Design review of a minibinder against a bacterial mRNA interferase

Target, mRNA interferase: MSGNAKTIHRGDLFWIEPDATRGSIPGHRHPHVVIQDDVFNRSRIHTVVVCALTSNLKKANEPGNVLLEVGEGHLPTQSVVVVSQVSSVDKESLGEYIGSLSAERVEQIVDGLRFQQASFFRH

Starting binder, 76 residues: MSEFDRAARRLYRAAEAGDHEEVRRQLDRLIALAEGRSLREIMALQLAVIRIREGGLAEDDPEIERKIQELAEALS

Predicted starting complex, target first:
């Protein structure tokens, strides 16, 4: 029911520990951005859909990825949203809140996700 | 492809087309299918819901908004 829910909105950035993800990014904790719709975020569903971020700026060259500005979202390091690194994690696994991306930025991320999923929607 | 995937794809396309009745129909199907979901099914659903919101369909049609809420609870 109502429990130990964090307040979660689409576009929020959280630290997530490596053992909370499916092993998509090994090593240290990484920022992730929430892409799940707020009706779901507010619901009793236990999970939240997130995209990983990386400080490896060369990833900006991969199609669909979104290069963020220095300091954007209160991120400590300039980062790239990696639209191929999506996961469904327990809401309880979200770490420290970092900041939030603008609605326009979230739209760019969604466009990148659509690019990655294009063959699914065409057939 | 699962029946959930097919319904999510139809939902997405209905949202693109602005077809309120088809959006409602596919949301009802997804509510009925709301057990056992892969990451891909979850992603397909989220992209369809986002498309509904981009089109203003849930703002324009309270029944669509209510069905999205029902779907989130069914997936709990």
């Amino acid at each position: 029911m109502s429990g130990n829910a964090k307040t979660i909105h689409r576009g929020d950035l959280f630290w997530i520990e490596p053992d909370a993800t499916r092993g998509s990014i090994p090593g240290h904790r990484h920022p992730h951005v929430v892409i799940q719709d707020d009706v779901f975020n507010r619901s009793r569903i236990h999970t939240v859909v997130v995209c990983a971020l990386t400080s490896n700026l060369k990833k900006a060259n991969e199609p669909g990825n979104v290069l963020l500005e220095v300091g954007e979202g209160h991120l400590p390091t300039q980062s790239v949203v990696v639209v191929s690194q999506v996961s469904s994690v327990d809401k309880e696994s979200l770490g420290e809140y970092i900041g939030s991306l603008s609605a326009e930025r979230v739209e760019q991320i969604v466009d990148g996700l659509r690019f990655q999923q294009a063959s699914f929607f065409r057939h | 492809m699962s029946e959930f995937d097919r319904a999510a794809r139809r939902l997405y396309r209905a949202a693109e087309a602005g077809d309120h009745e088809e959006v409602r129909r596919q949301l009802d199907r997804l509510i009925a299918l709301a057990e056992g979901r892969s990451l891909r099914e979850i992603m397909a659903l989220q992209l369809a819901v986002i498309r509904i919101r981009e089109g203003g369909l849930a703002e324009d049609d309270p029944e669509i908004e209510r069905k999205i809420q029902e779907l989130a609870e069914a997936l709990s």

The site spanned the target's Ile35 to Ile45 stretch, strand residues Val86 and Ser87, and a helical face running from Val110 to Phe121. The binder lay against it with helices 1, 3 and 4, helix 3 supplying most of the contacts. All structures and outcomes here were computed, and none was tested by experiment. Each candidate was compared with the baseline, the best design up to that point.

1. In silico, the affinity of the R51Y and S76F candidate fell far below the baseline's. The binder's Arg51 had sat near the like-charged target Arg114, while its terminal Ser76 hydrogen-bonded to the backbone of target Ile45. No reliable pose emerged, so neither aromatic replacement could be singled out.

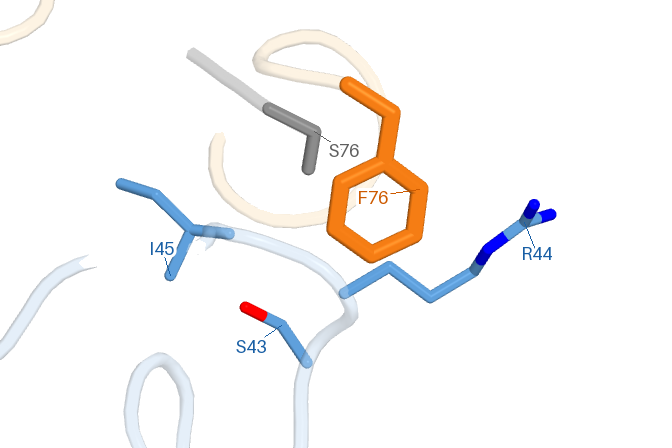
S76F beside target Ser43, Arg44 and Ile45, with the old side chain gray, the new one orange and the target blue. These views use one predicted model apiece and draw its polar contacts as dashes; the discussion ignores those that don't recur across predictions.

2. With A44G and Q46M, the binder was predicted to bind much less readily. In helix 3, Gly44 kept little of alanine's contact with target Phe120. Met46 packed against the target but lost glutamine's hydrogen bond to the Asp37 backbone. Either loss, or glycine's tendency to loosen helices, could have been responsible.

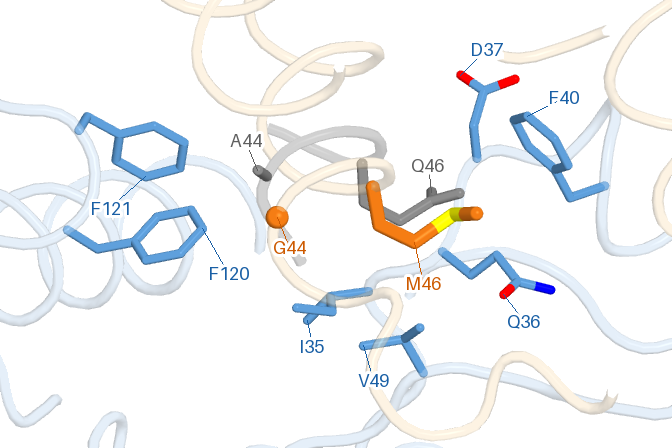
A44G and Q46M with target Gln36, Asp37, Phe40 and Phe120.

3. L45S gave a far looser predicted hold on the target. The binder's Leu45 had rested on target Phe40, whereas serine made no lasting contact. The small polar side chain probably left that ring poorly covered, even though binder Gln46 now reached it.

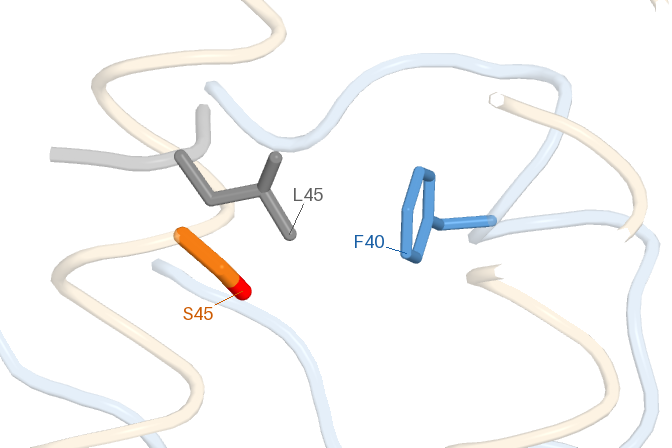
L45S beside target Phe40.

4. The E73M candidate was expected to associate about as readily as the baseline, and was not adopted. Helix 4 lost the salt bridge from Glu73 to target Arg44, and methionine found no partner. The bridge thus seemed dispensable, although new packing elsewhere, including binder Leu71 on target Phe40, may have compensated.

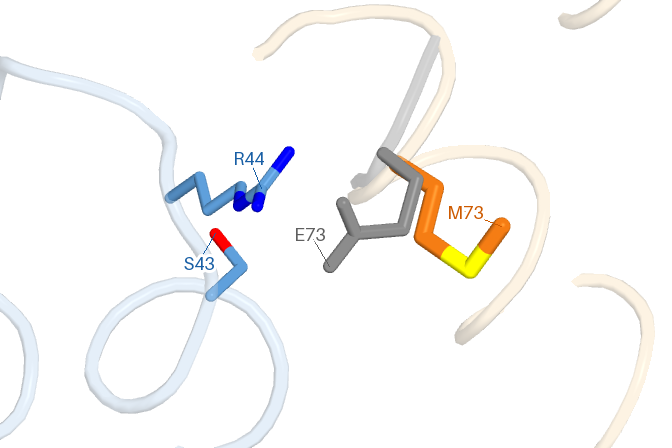
E73M near target Ser43 and Arg44.

5. Computed affinity declined sharply with E73P. The same bridge to target Arg44 disappeared, but methionine had shown that loss to be tolerable. The likelier cause was proline, which lacks a backbone amide hydrogen, distorting helix 4.

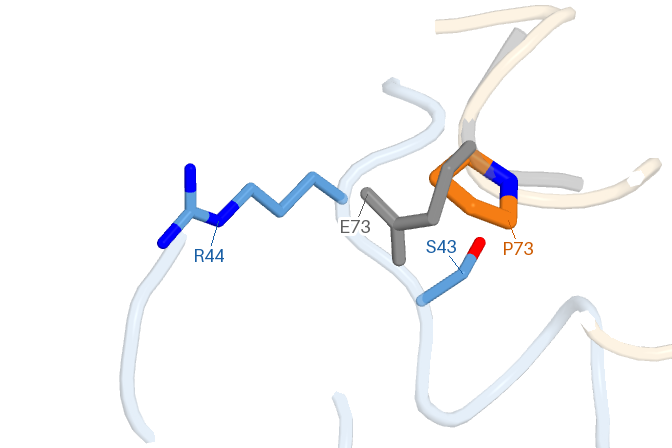
E73P near target Ser43 and Arg44.

6. Carrying L47K and I68M, the binder was modelled as binding far less readily. Its Leu47 had nestled against target Leu113, Gln117 and Phe121. Lysine hydrogen-bonded to Gln117 but lost Leu113, and brought a charge into a largely nonpolar patch. Binder Met68 also only grazed target Val39, where isoleucine had packed, so both mutations were suspect.

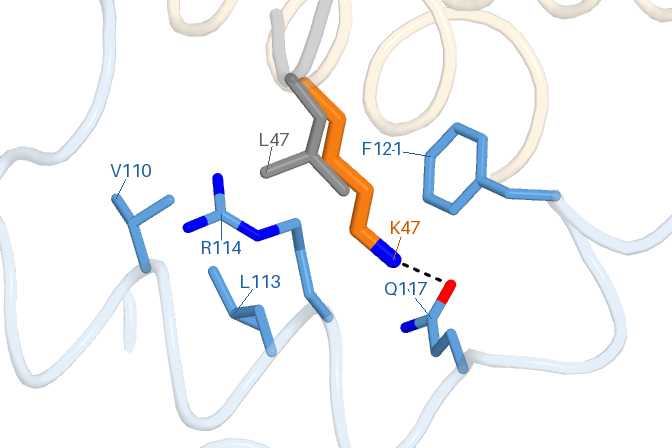
L47K among target Leu113, Gln117 and Phe121.

7. E54D loosened predicted binding. The binder's Glu54, in helix 3, had paired with target Arg114. The shorter aspartate paired with target Arg10 instead and came close to the like-charged Glu107, apparently a poor exchange.

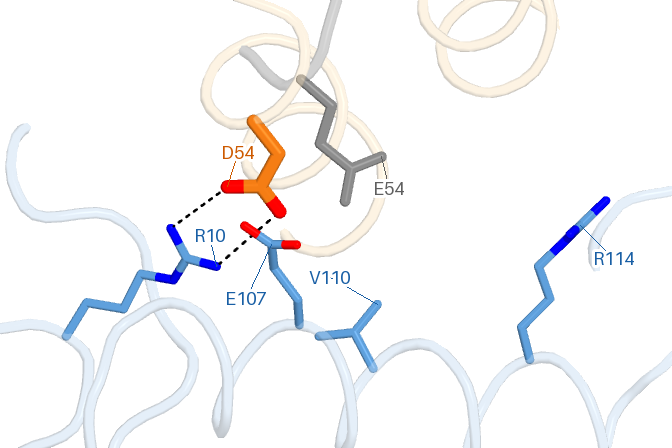
E54D with target Arg10, Glu107 and Arg114.

8. The I68P and A72N candidate was predicted to associate far less readily than the baseline. Binder Ile68 and Ala72 had covered target Val39 and Phe40, respectively. The model found no dependable pose. A proline within helix 4 and a polar group facing an aromatic ring were both plausible causes.

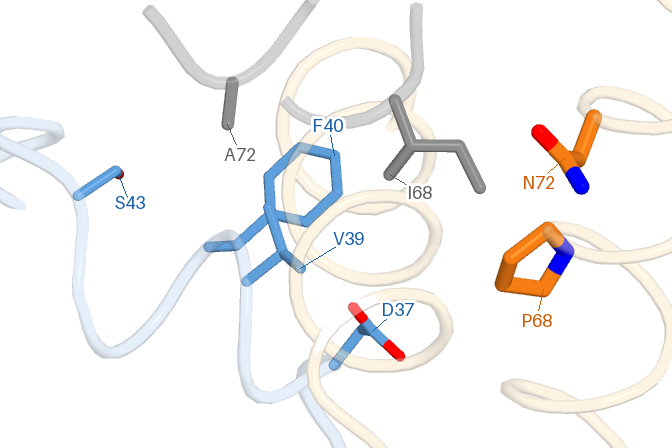
I68P and A72N, laid onto the earlier design's pose, with target Val39 and Phe40.

9. In silico, affinity declined with L39W and E73N. In helix 3, Leu39 had packed on target Val86 and Ser87, but the bulky tryptophan lay on Ile45 instead. Binder Asn73 lost the bridge to target Arg44. Since that bridge had seemed dispensable, suspicion leaned toward tryptophan, though neither mutation was tried alone.

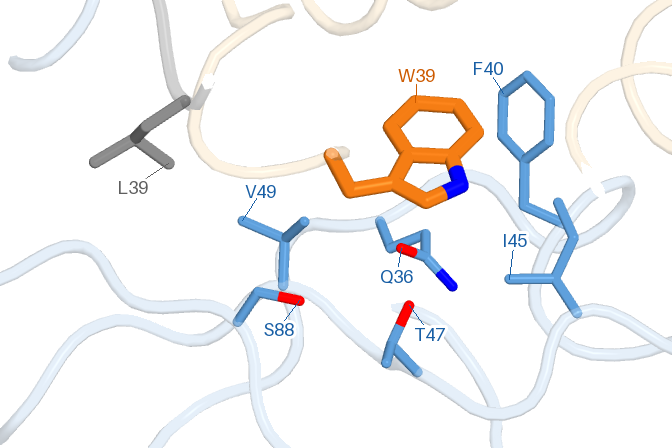
L39W with target Ile45, Thr47 and Ser88, the old binder laid onto the new pose.

10. With L75H, the binder was predicted to bind more readily, and this became the baseline. Near the end of helix 4, leucine had brushed target Phe40 and Ile45, and histidine brushed only Ile45. Binder Leu71 gained contact with target Phe40, and binder Arg51 no longer sat close to target Arg114. These small shifts did not clearly explain the gain.

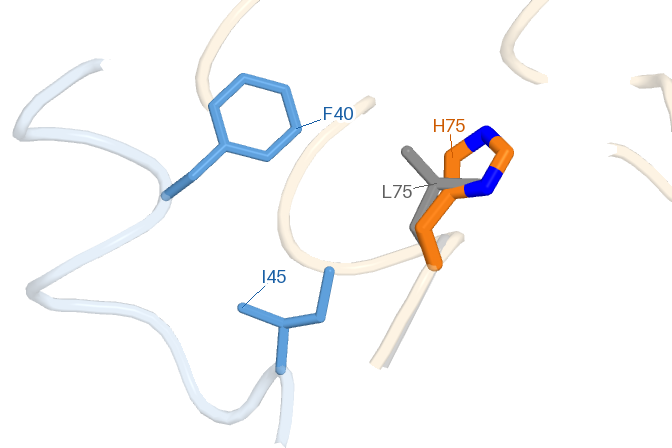
L75H beside target Phe40 and Ile45.

11. E54D, now alongside His75, bound more loosely than the baseline in the model. The bridge to target Arg114 was lost again, and this time aspartate found no steady partner. Both results suggested that the position needed glutamate's reach as well as its charge.

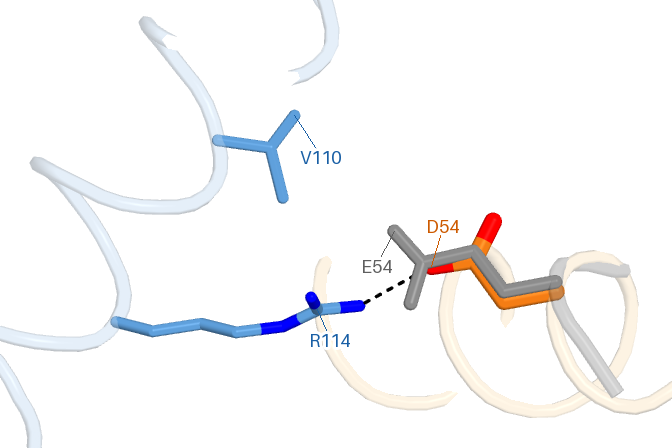
E54D near target Val110 and Arg114.

12. The V49A and I68Q candidate was expected to associate much less readily. Binder Val49 had packed on target Asp37 and Phe40, and binder Ile68 on target Val39. No trustworthy pose remained. Both mutations reduced nonpolar cover over one patch, a possible explanation that did not separate them.

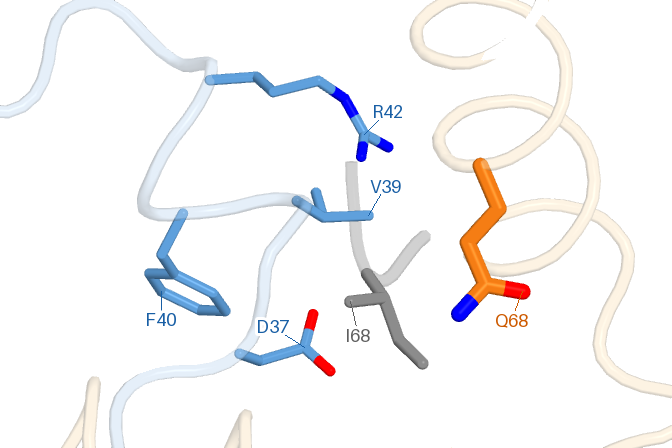
I68Q, laid onto the earlier design's pose, with target Val39 and Phe40.

13. Computed affinity declined with L39K and H75L. Binder Lys39 left target Val86 and Ser87 for Thr47 and Ser88, and formed a salt bridge with Asp90. The restored Leu75 packed on target Ile45. Undoing the earlier gain at position 75 may have outweighed the bridge, but lysine's own effect was unresolved.

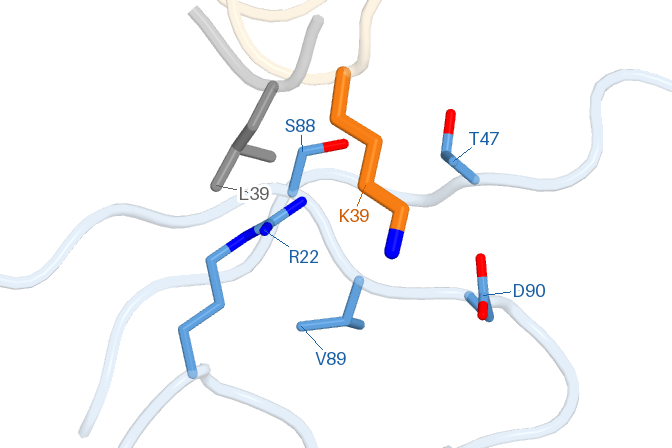
L39K with target Thr47, Ser88 and Asp90, the old binder laid onto the new pose.

14. With D28S and L39R, the binder was predicted to bind more readily, and both mutations joined His75 in the baseline. Position 28, in helix 2, had no steady target contact before or after. Binder Arg39 traded leucine's packing for a salt bridge to target Asp90 and hydrogen bonds to the side chain and backbone of Ser88, a network suited to arginine's several donors. The pose shifted, with binder Met1 and Asp5 leaving target Phe120 and binder Tyr12 engaging target Gln117 and Ala118. Arginine was the more visible contributor, but it was never tested without D28S.

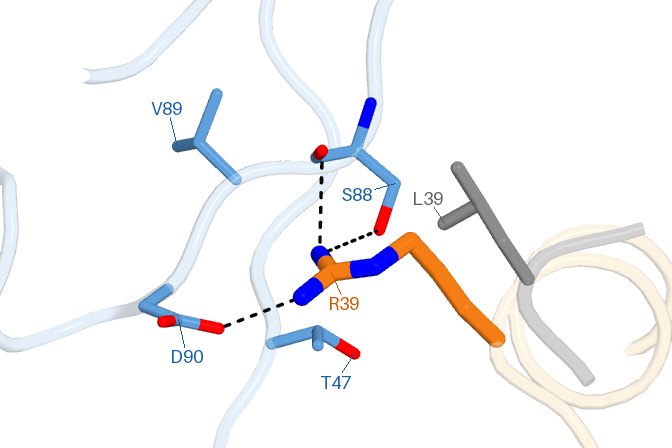
L39R with target Thr47, Ser88 and Asp90, the old binder laid onto the new pose.

15. M43L and S76Q weakened the predicted hold. In helix 3, Met43 had spanned target Val49, Val86, Ser87, Ser88 and Phe120, and the branched leucine missed Val86. Binder Gln76 lost serine's hydrogen bond to the backbone of target Arg44, and binder Arg39 lost its bond to the side chain of target Ser88. Either mutation could have caused the decline.

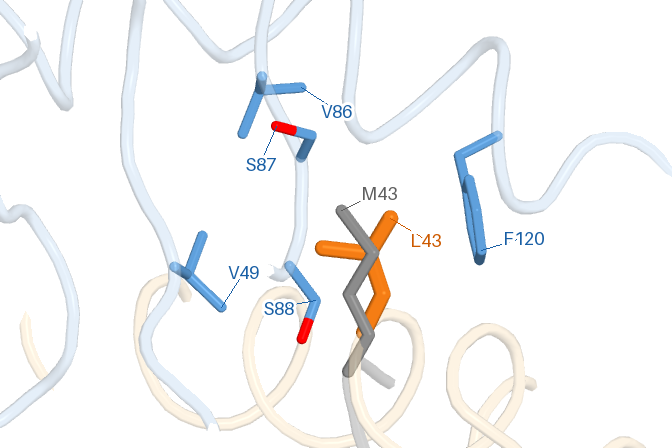
M43L among target Val49, Val86, Ser87, Ser88 and Phe120.

16. The E16A and L47A candidate was predicted to associate far less readily, and yielded no convincing pose. In this baseline, Glu16 of helix 1 bridged to target Arg114, while binder Leu47 packed on target Phe120 and Phe121. Alanine could supply neither the charge nor the bulk, so both losses may have mattered.

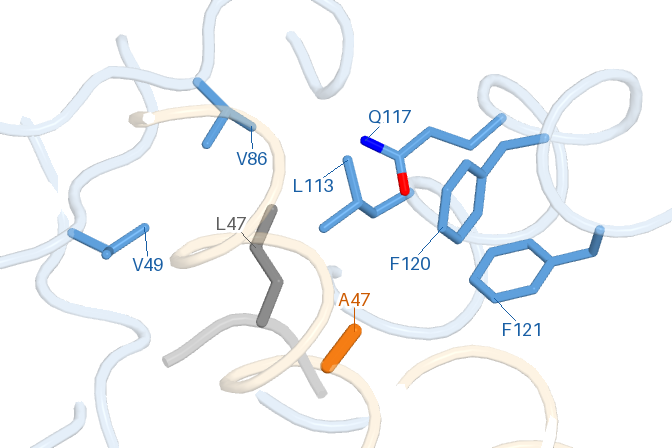
L47A with target Leu113, Gln117, Phe120 and Phe121.

The best design overall was candidate 14, carrying D28S, L39R and L75H. It had a confidently modelled interface and was predicted to bind far better than the start.

Final binder: MSEFDRAARRLYRAAEAGDHEEVRRQLSRLIALAEGRSRREIMALQLAVIRIREGGLAEDDPEIERKIQELAEAHS

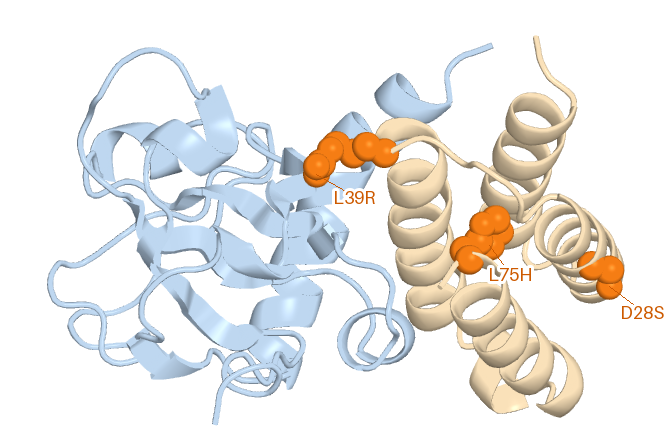
The final complex, with the target pale blue, the binder pale orange and side chains that differed from the start as orange spheres.

The predictions favored nonpolar cover over two parts of this target. Binder Met43, Ala44 and Leu47 served the patch around target Phe120 and Phe121. Binder Val49, Ile68 and Ala72 covered the patch around target Val39 and Phe40, where binder Leu45 had also proved worth keeping. Apart from Leu45, the evidence came from contacts and paired mutations.

Around these patches, the preferred design used long polar side chains: binder Arg39 for target Ser88 and Asp90, Gln46 for target Gln36 and Thr47, Glu16 for target Arg114, and Glu54, by then paired with target Arg10. Histidine was preferred to leucine at binder position 75, while position 73 tolerated methionine. The predictions argued against proline in helix 4, aspartate at position 54, and smaller or polar replacements within the nonpolar patches.